Client: The target is a response regulator from Halalkalibacter oceani: MERILICDDSRFIRSVLKDIFVKLGHTVIDEVSNGAEAIQAYEYYQPSLVTLDLEMPGIDGIRALQLLVTSFPKAKVIIISGNRNKELLFESLRSGAKYYISKPVTEDKIIDAFRKLNISTS

The starting antibody Fv, with its heavy chain (HC) and light chain (LC) each numbered sequentially, is: VH: EVQLVQSGAEVKKPGESLRISCKGSGYDLDNNFIEWVRQMPGKGLEWMGDIHLNMDLLTYSPSFQGHVTISADKSISTAYLQWSSLKASDTAMYYCARPGRAGYDLESYWGQGTLVTVSS VL: DIVMTQTPLSLPVTPGEPASISCKSSQSLLFKQLGQNRLTWYLQKPGQSPQLLIYWASNRASGVPDRFSGSGSGTDFTLKISRVEAEDVGVYYCQNTVSLSRTFGQGTKLEIK

Co-folded model of the target and the binder:
């Protein structure tokens, strides 16, 4: 049972993610739309998992990832982003992301990520 | 506390195959890249390649592409470096390393090294 | 691949004196999206595995004394030791950490005179 923080500036994407996570038996403890809010929410809720969009306006998504990991070294972050280039993929993983999921987001992609991370899918 | 433990020293002959291992503990606290680095006797460090255990992503240095195989078994937190046919020039110390997350993490982690000696 | 060139390759130093090591890259190490110079410094003490000293050109790793400092940008980087101590003996390496192939410099062997 994970306690999930969703960070994405798209209400539609957050809704899709929430429906999938709840169906898989997890709790969405908060939804935020930018990196600064993600830092504040992480400190308050101490989530077990964060999903983070790289294409958020304001703070660059990769910058938000680095701030999360720097501020909370134990943070477990899954990147969710439009398919960019190979260097951005590698950079996000080297920055501390545990997994990278390309948009469009599907239940199957989430299940695959959770299995690789030993997170329950039922 | 991340710890990387490598398999023991090997003495082999040219043409023989070899697989050495790097087993990690504490993986749930760090990213899952494992790098391989060669150090020939009396020489500097040479980056060979890396593998991301969760994404099955591989990069090889061009100097090592086709000469070694990097692989992993995430179920036992182990990365492998493998030769199908060793050469005397493969004699070296081989390190595995797990870099800190983008360098802002607590520290980089290195295995103790595996000495591979290939001689006729 | 990005070629990393260190100078000097051998550096004898009197204890208590400063030391400086240059690292030059064949291409910029600037990760433009974050404005960070992805240059890493390692020390390999005799008989030991390498240990991280500096990341992103100028940031000291955990537990590294403040007598170590890194500077530089783009293609030109410098590691300085303000007052060399006996425990600083070993080989210093710079590493490109901006590209997929993470190449090392040749190493600089620091020795006490």
């Amino acid at each position: 049972m994970e306690r999930i923080l969703i960070c994405d500036d798209s209400r539609f994407i957050r809704s899709v993610l929430k429906d999938i996570f709840v169906k898989l038996g997890h709790t969405v403890i908060d939804e935020v739309s930018n990196g600064a809010e993600a830092i504040q929410a992480y400190e308050y809720y101490q989530p077990s998992l964060v999903t983070l969009d790289l294409e958020m306006p304001g703070i660059d998504g990769i910058r938000a990832l680095q701030l999360l990991v720097t501020s909370f070294p134990k943070a477990k972050v899954i990147i969710i982003s439009g398919n960019r280039n190979k260097e951005l993929l590698f950079e996000s993983l080297r920055s501390g992301a545990k997994y990278y999921i390309s948009k469009p987001v599907t239940e199957d992609k989430i299940i695959d990520a959770f299995r690789k991370l030993n997170i329950s899918t039922s | 506390e991340v710890q990387l433990v490598q398999s023991g020293a090997e003495v082999k002959k040219p043409g023989e195959s070899l697989r050495i291992s790097c087993k990690g503990s504490g993986y749930d606290l760090d990213n899952n890249f494992i790098e391989w680095v060669r150090q020939m006797p009396g020489k500097g460090l040479e980056w060979m390649g890396d593998i991301h255990l969760n994404m099955d992503l591989l990069t090889y240095s061009p100097s090592f592409q086709g000469h070694v195989t990097i692989s992993a078994d995430k179920s036992i937190s182990t990365a492998y470096l493998q030769w199908s046919s060793l050469k005397a020039s493969d004699t070296a110390m081989y390190y595995c390393a797990r870099p800190g997350r983008a360098g802002y993490d607590l520290e980089s982690y290195w295995g103790q090294g595996t000495l591979v000696t290939v001689s006729s | 691949d990005i070629v990393m060139t260190q100078t000097p390759l051998s550096l004898p130093v009197t204890p208590g004196e400063p030391a400086s090591i240059s690292c030059k890259s064949s291409q910029s190490l600037l990760f433009k999206q974050l404005g960070q110079n992805r240059l890493t410094w390692y020390l390999q003490k005799p008989g030991q595995s390498p240990q991280l000293l500096i990341y992103w050109a100028s940031n000291r790793a955990s537990g590294v004394p403040d007598r170590f400092s890194g500077s530089g940008s783009g293609t030109d980087f410098t590691l300085k030791i303000s007052r060399v101590e006996a425990e600083d003996v070993g080989v210093y390496y710079c590493q490109n950490t901006v590209s997929l192939s993470r190449t090392f410099g040749q190493g600089t062997k620091l020795e006490i005179k």

Consultant: All structures and outcomes here are computed predictions, and none comes from an assay.

Client: What happens with glycine in place of both HC Leu57 and LC Gln33, and aspartate in place of LC Arg102?

Consultant: Predicted affinity falls sharply, and the complex cannot be modelled reliably. HC Leu57 originally rests against target Leu89 and Phe90, while LC Gln33 hydrogen-bonds to target Asp60 and touches Ile62. Glycine has no side chain for either job, which may outweigh any relief from removing LC Arg102's positive charge beside target Arg94.

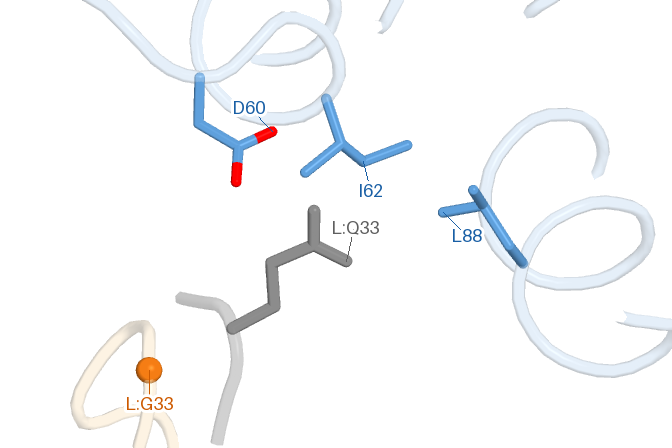
Glycine in place of LC Gln33, overlaid on the earlier pose near target Asp60, Ile62 and Leu88, with the old side chain gray, the new residue orange and the target blue. Each close-up shows one of several predicted models, with close polar atoms joined by dashes; a bond that most other predictions lack is treated as absent in the text.

Client: And glutamine in place of HC Asn54?

Consultant: Predicted affinity holds level. Asparagine only grazes target Lys98, Tyr99, Lys116 and Leu117. The longer glutamine lies against Lys116 and hydrogen-bonds to its backbone, but to no evident benefit, so the starting sequence remains the working design.

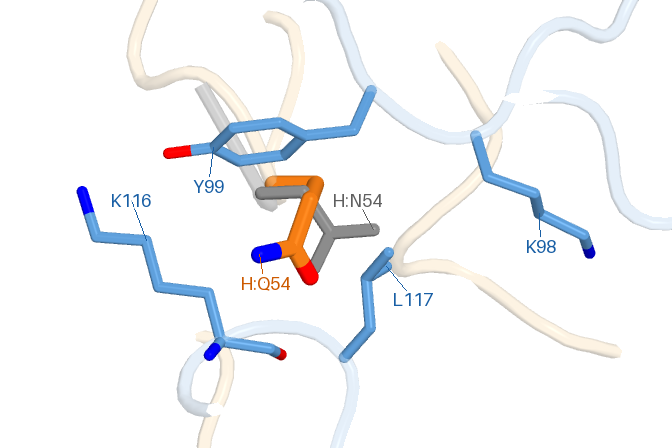
Glutamine in place of HC Asn54, with target Lys98, Tyr99, Lys116 and Leu117.

Client: What about arginine in place of HC Asp56?

Consultant: It is computed to be neutral and is not kept. Aspartate just brushes target Lys116, and arginine finds no lasting partner, so charge seems to matter little here.

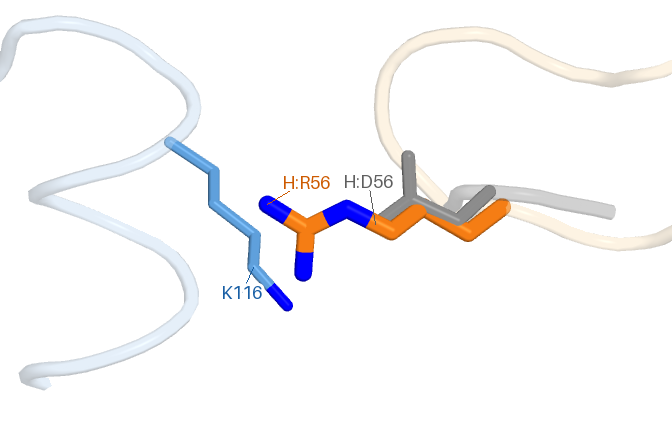
Arginine in place of HC Asp56, with target Lys116.

Client: Glutamate in place of HC Asp30?

Consultant: Predicted affinity is essentially unchanged. Neither acid makes sustained contact with the target, and the working design keeps aspartate.

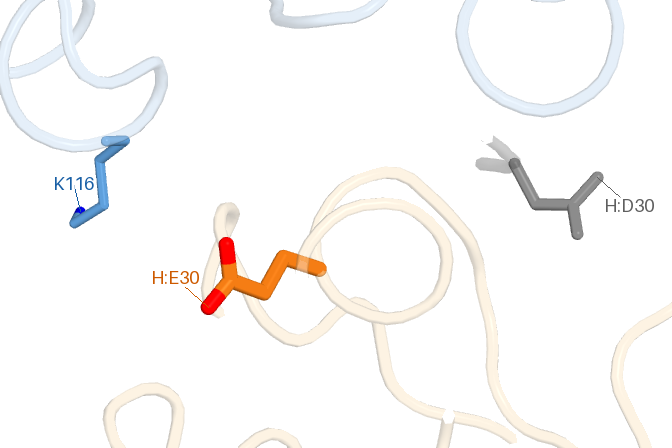
Glutamate in place of HC Asp30, with the earlier binder overlaid on the new pose near target Lys116.

Client: How does asparagine in place of HC Asp50 fare?

Consultant: Predicted affinity falls, so aspartate stays. It forms a salt bridge with target Arg94, whereas asparagine, similar in shape but uncharged, merely skims target Phe90. HC Tyr104 also loses touch with target Val69. The negative charge is probably what this position supplies.

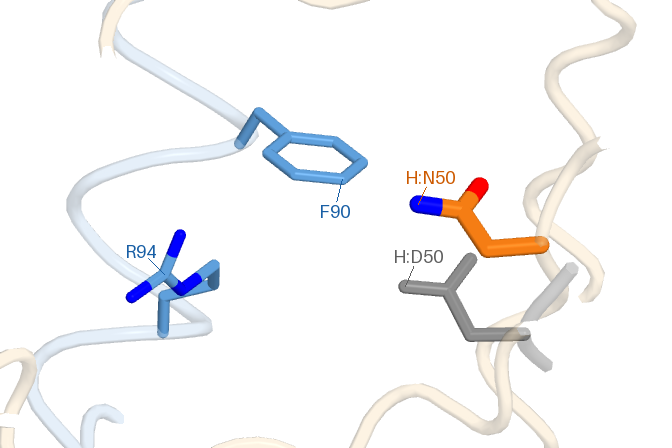
Asparagine in place of HC Asp50, with target Phe90 and Arg94.

Client: What of phenylalanine in place of HC Leu29, with tyrosine in place of HC His52?

Consultant: The pair is computed to be favorable and enters the working design. Position 29 stays off the target. Tyr52 keeps histidine's contact with target Leu93 and adds a hydrogen bond to the Lys98 backbone. HC Asn54 and Arg101 gain bonds to the backbones of target Lys116 and Leu93 respectively, while LC Gln36 loses its bond to target Gln66. Tyrosine's longer reach is a plausible explanation, but this round cannot separate the substitutions.

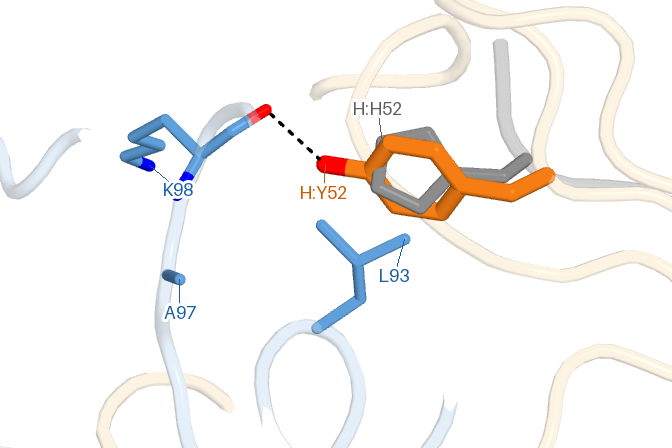
Tyrosine in place of HC His52, with target Leu93, Ala97 and Lys98.

Client: Suppose the HC has serine in place of Phe33, threonine in place of Arg101 and leucine in place of Tyr104?

Consultant: That is computed to be strongly unfavorable and is discarded. Phe33 covers target Phe90, Leu93 and Arg94 on one helix, and little serine holds none of them. Threonine still touches Arg94 but lacks arginine's bonds to the target backbone at Leu93 and Ala97. Position 104 shifts from target Lys98 to Val69, and HC Tyr52 and Asn54 lose backbone partners too. The smaller side chains probably leave the center poorly filled.

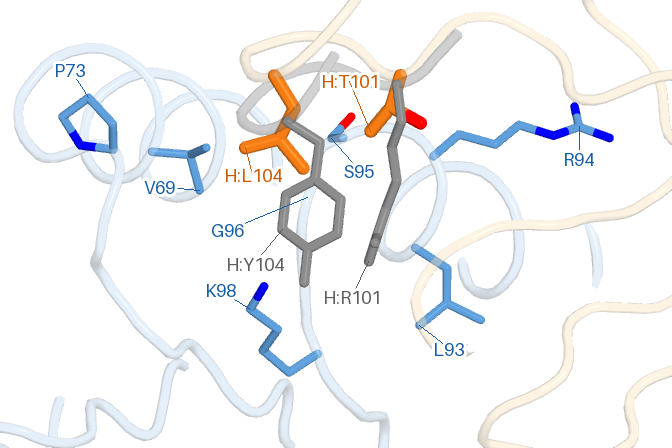
Threonine in place of HC Arg101 and leucine in place of HC Tyr104, with target Val69, Pro73, Leu93, Arg94, Ser95, Gly96 and Lys98.

Client: And serine in place of HC Asn54, with aspartate in place of HC Leu57?

Consultant: Predicted affinity falls, and neither is kept. Serine gives up asparagine's hydrogen bonding to target Lys116. Aspartate still meets target Phe90 and gains a bond to Tyr100, but loses Leu89. A charge beside that hydrophobic patch may be costly, though either substitution could be responsible.

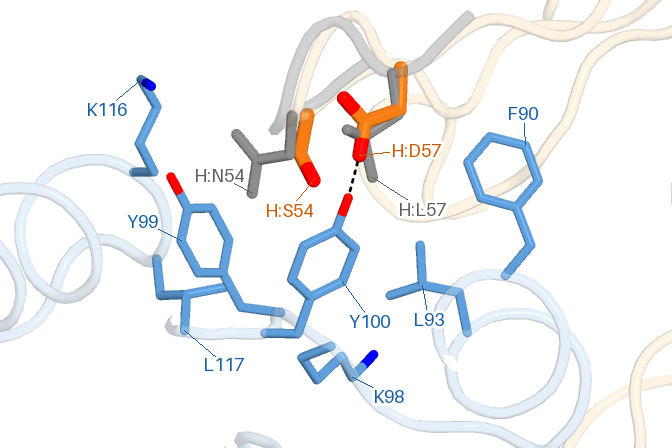
Aspartate in place of HC Leu57 and serine in place of HC Asn54, with target Phe90, Leu93, Lys98, Tyr99, Tyr100, Lys116 and Leu117.

Client: What about leucine in place of HC Phe33, and glutamine in place of both HC Gly103 and LC Arg38?

Consultant: The set brings a steep fall in predicted affinity, with no trustworthy binding pose, and is rejected. It removes the ring against target Phe90, Leu93 and Arg94, removes LC Arg38's salt bridge to target Glu91, and adds bulk near target Val69 and Pro73. Any of these might contribute.

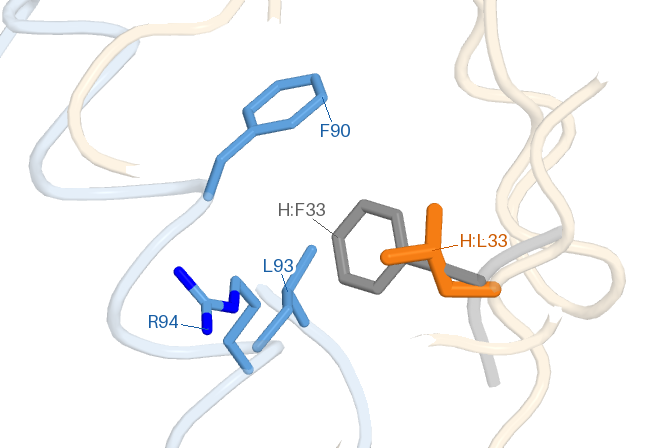
Leucine in place of HC Phe33, with target Phe90, Leu93 and Arg94.

Client: In the HC, how about glutamine in place of Asn54, proline in place of Ala102 and valine in place of Tyr104?

Consultant: Predicted affinity rises, and all three join the working design. Gln54 trades hydrogen bonds for packing against target Tyr99, Lys116 and Leu117. Val104 leaves target Lys98 for Val69, Ser95 and Gly96. Proline loses alanine's backbone bond to target Arg94 and its contact with Ser95, but may stiffen the loop. Glutamine alone was neutral earlier, so the gain may come from the other two or from the combination.

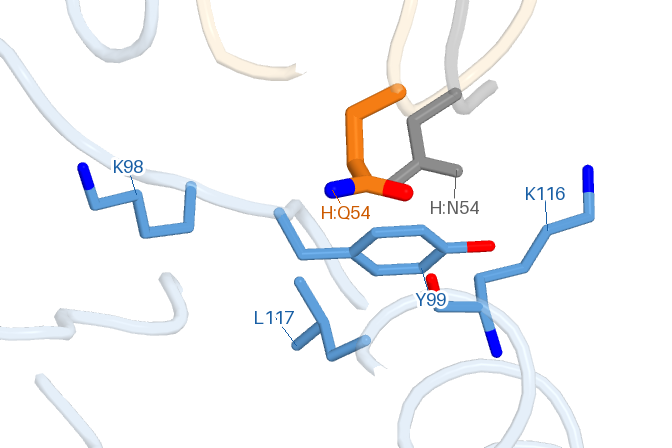
Glutamine in place of HC Asn54, with target Lys98, Tyr99, Lys116 and Leu117.

Client: What does methionine in place of HC Phe33 do, with tyrosine in place of both HC Arg101 and Gly103?

Consultant: Predicted affinity falls a long way, so the working design stands. The tyrosines do form hydrogen bonds, Tyr101 to target Glu91 and Ser95, and Tyr103 to target Gln66. However, arginine's bond to the target Leu93 backbone is gone, and methionine keeps only Phe90 of phenylalanine's partners. The bulky rings may disturb the central fit.

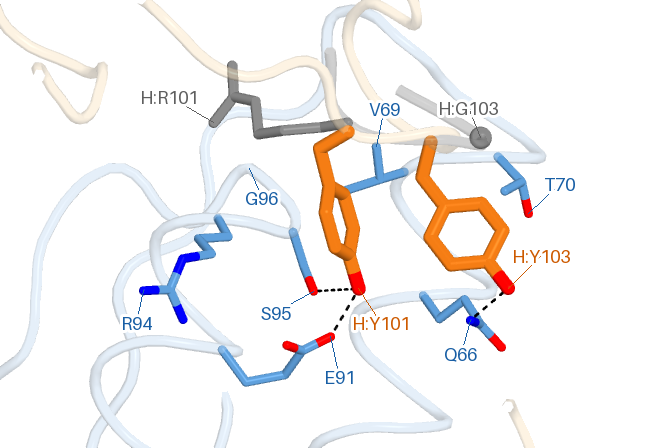
Tyrosine in place of HC Arg101 and Gly103, with target Gln66, Val69, Thr70, Glu91, Arg94, Ser95 and Gly96.

Client: Proline in place of HC Leu53?

Consultant: This is computed to be favorable and is carried forward. The contacts do not explain it: neither residue engages the target, and HC Arg101 and Val104 lose interactions with target Leu93 and Gly96 respectively. Proline might steady the loop bearing HC Tyr52 and Gln54.

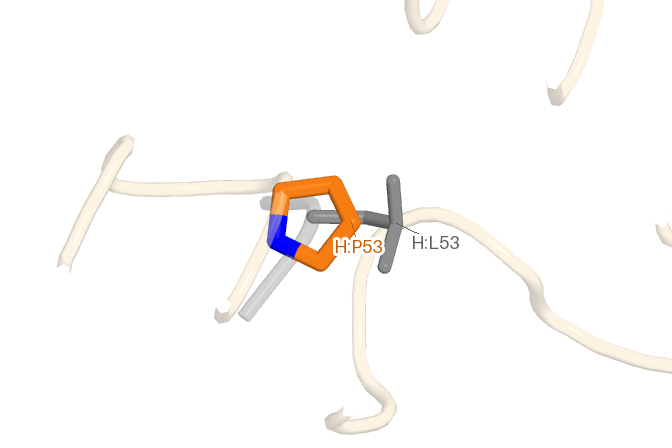
Proline in place of HC Leu53, with no target residue near enough to show.

Client: And leucine in place of HC Phe33, by itself?

Consultant: Predicted affinity falls heavily, so phenylalanine stays. Leucine still meets target Phe90 and Arg94 but misses Leu93, and HC Gln54 slips off target Leu117. Being hydrophobic is apparently not enough, and the side chain may need to span the whole patch.

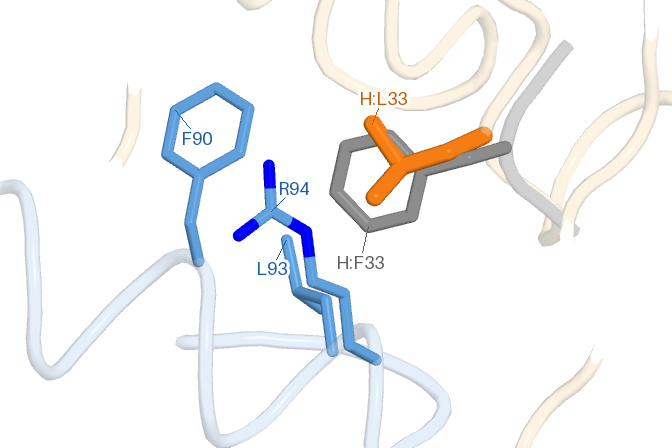
Leucine in place of HC Phe33, with target Phe90, Leu93 and Arg94.

Client: Glutamine in place of LC Asn37?

Consultant: Predicted affinity stays about where it is. Neither amide has a stable target partner, and asparagine is retained.

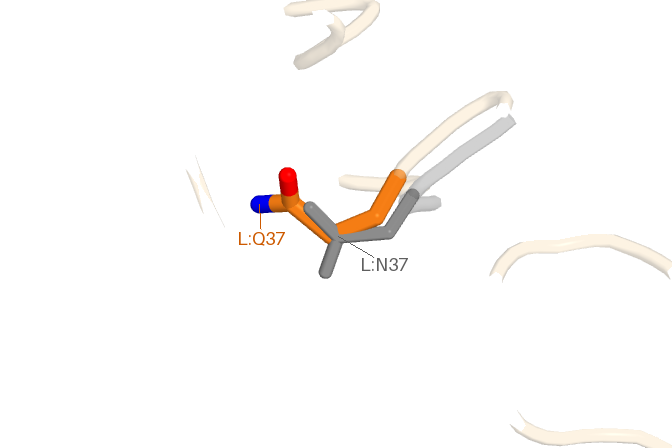
Glutamine in place of LC Asn37, with no target residue within drawing range.

Client: What about phenylalanine in place of HC Leu57, glutamate in place of LC Leu34 and tyrosine in place of LC Arg38?

Consultant: Together they are computed to be highly unfavorable, yield no dependable pose and are dropped. LC Leu34 normally lies along target Ile62, Arg63 and Gln66, where a charged replacement may fit poorly. Tyrosine cannot reproduce the salt bridge to target Glu91, and a ring at HC 57 might crowd target Phe90. Their separate effects are unknown.

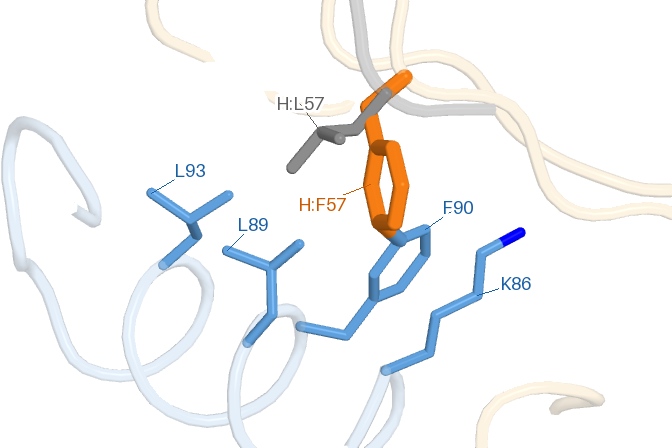
Phenylalanine in place of HC Leu57, with target Lys86, Leu89, Phe90 and Leu93.

Client: How does the HC fare with aspartate in place of Asn31, methionine in place of Phe33 and isoleucine in place of Gln54?

Consultant: The combination is computed to be neutral and is not adopted. Asp31 gains a salt bridge to target Lys98 as HC Asp28 loses its own. Ile54 keeps target Leu117 and exchanges Tyr99 for Lys116. This time methionine reaches target Phe90, Leu93 and Arg94 alike, suggesting that coverage matters more than aromaticity, although the other substitutions could mask a cost.

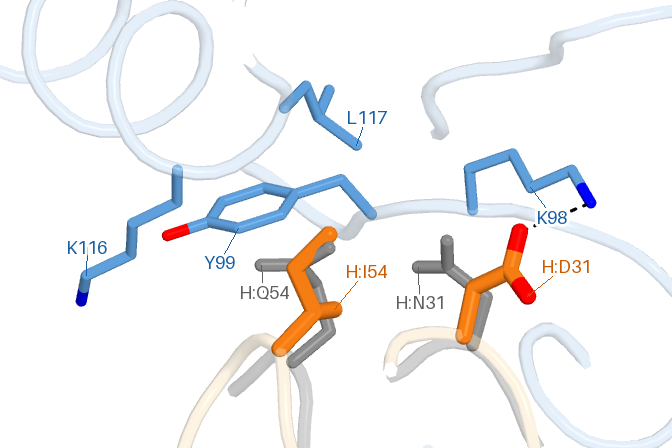
Isoleucine in place of HC Gln54 and aspartate in place of HC Asn31, with target Lys98, Tyr99, Lys116 and Leu117.

Client: And threonine in place of HC Asn31, tyrosine in place of HC Leu58 and glutamate in place of HC Val104?

Consultant: Predicted affinity rises, and the working design takes all three. Threonine preserves the contact with target Lys98. Where leucine only skirted target Lys86 and Phe90, Tyr58 bonds to Lys86 through its own backbone. Glu104 leaves target Val69 and sits loosely near Lys98, while HC Arg101 regains target Gly96 and the Ala97 backbone. Glutamate may offset the neighboring positive charges of Arg101 and Lys98, but no substitution is isolated.

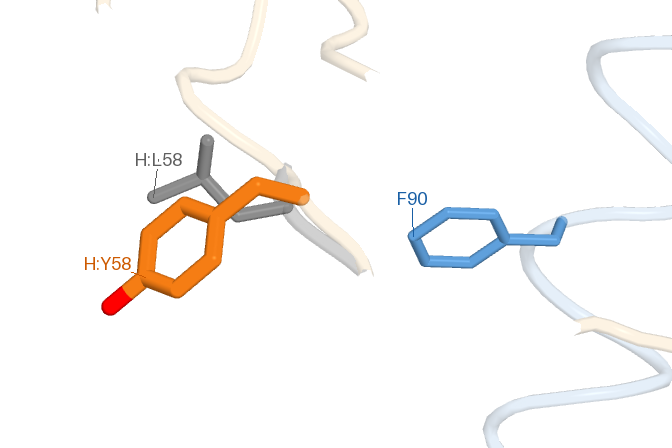
Tyrosine in place of HC Leu58, with target Phe90.

Client: Which design is best overall?

Consultant: This one, with a confidently modelled interface and predicted affinity far above the start. It carries HC Phe29, Thr31, Tyr52, Pro53, Gln54, Tyr58, Pro102 and Glu104, with the LC unchanged: VH: EVQLVQSGAEVKKPGESLRISCKGSGYDFDTNFIEWVRQMPGKGLEWMGDIYPQMDLYTYSPSFQGHVTISADKSISTAYLQWSSLKASDTAMYYCARPGRPGEDLESYWGQGTLVTVSS VL: DIVMTQTPLSLPVTPGEPASISCKSSQSLLFKQLGQNRLTWYLQKPGQSPQLLIYWASNRASGVPDRFSGSGSGTDFTLKISRVEAEDVGVYYCQNTVSLSRTFGQGTKLEIK

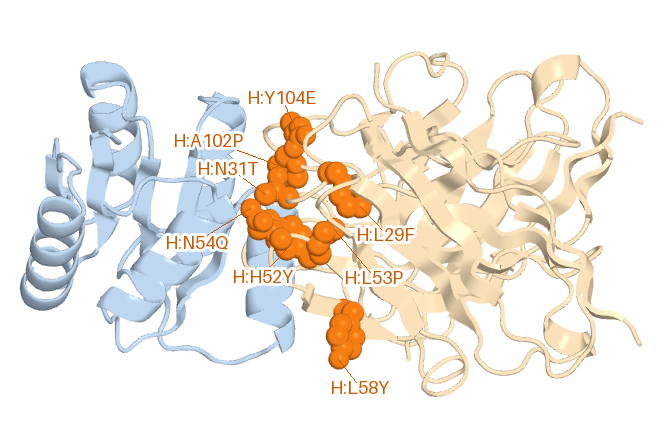
The final complex, with the target pale blue, the binder pale orange and side chains that differ from the start as orange spheres.

Client: So what does this target want from a binder?

Consultant: The predictions favor covering target Phe90, Leu93 and Arg94 with a broad hydrophobic side chain at HC 33, most reliably phenylalanine, and pairing Arg94 with an acid at HC 50. Those positions have direct support from single substitutions, as does proline at HC 53, just off the interface.

Evidence from combined changes favors tyrosine at HC 52 and arginine at HC 101, reaching the target backbone between Leu93 and Lys98. It also favors leucines at HC 57 and LC 34 against the patches around target Phe90 and Ile62, and LC Arg38 opposite target Glu91. HC 54 and 104 accept more varied chemistry.

The predictions argue against shortening HC 33 or neutralizing HC 50 and, less certainly, against charging those leucine sites or enlarging HC Gly103. New peripheral hydrogen bonds do not appear to repay a disturbed center.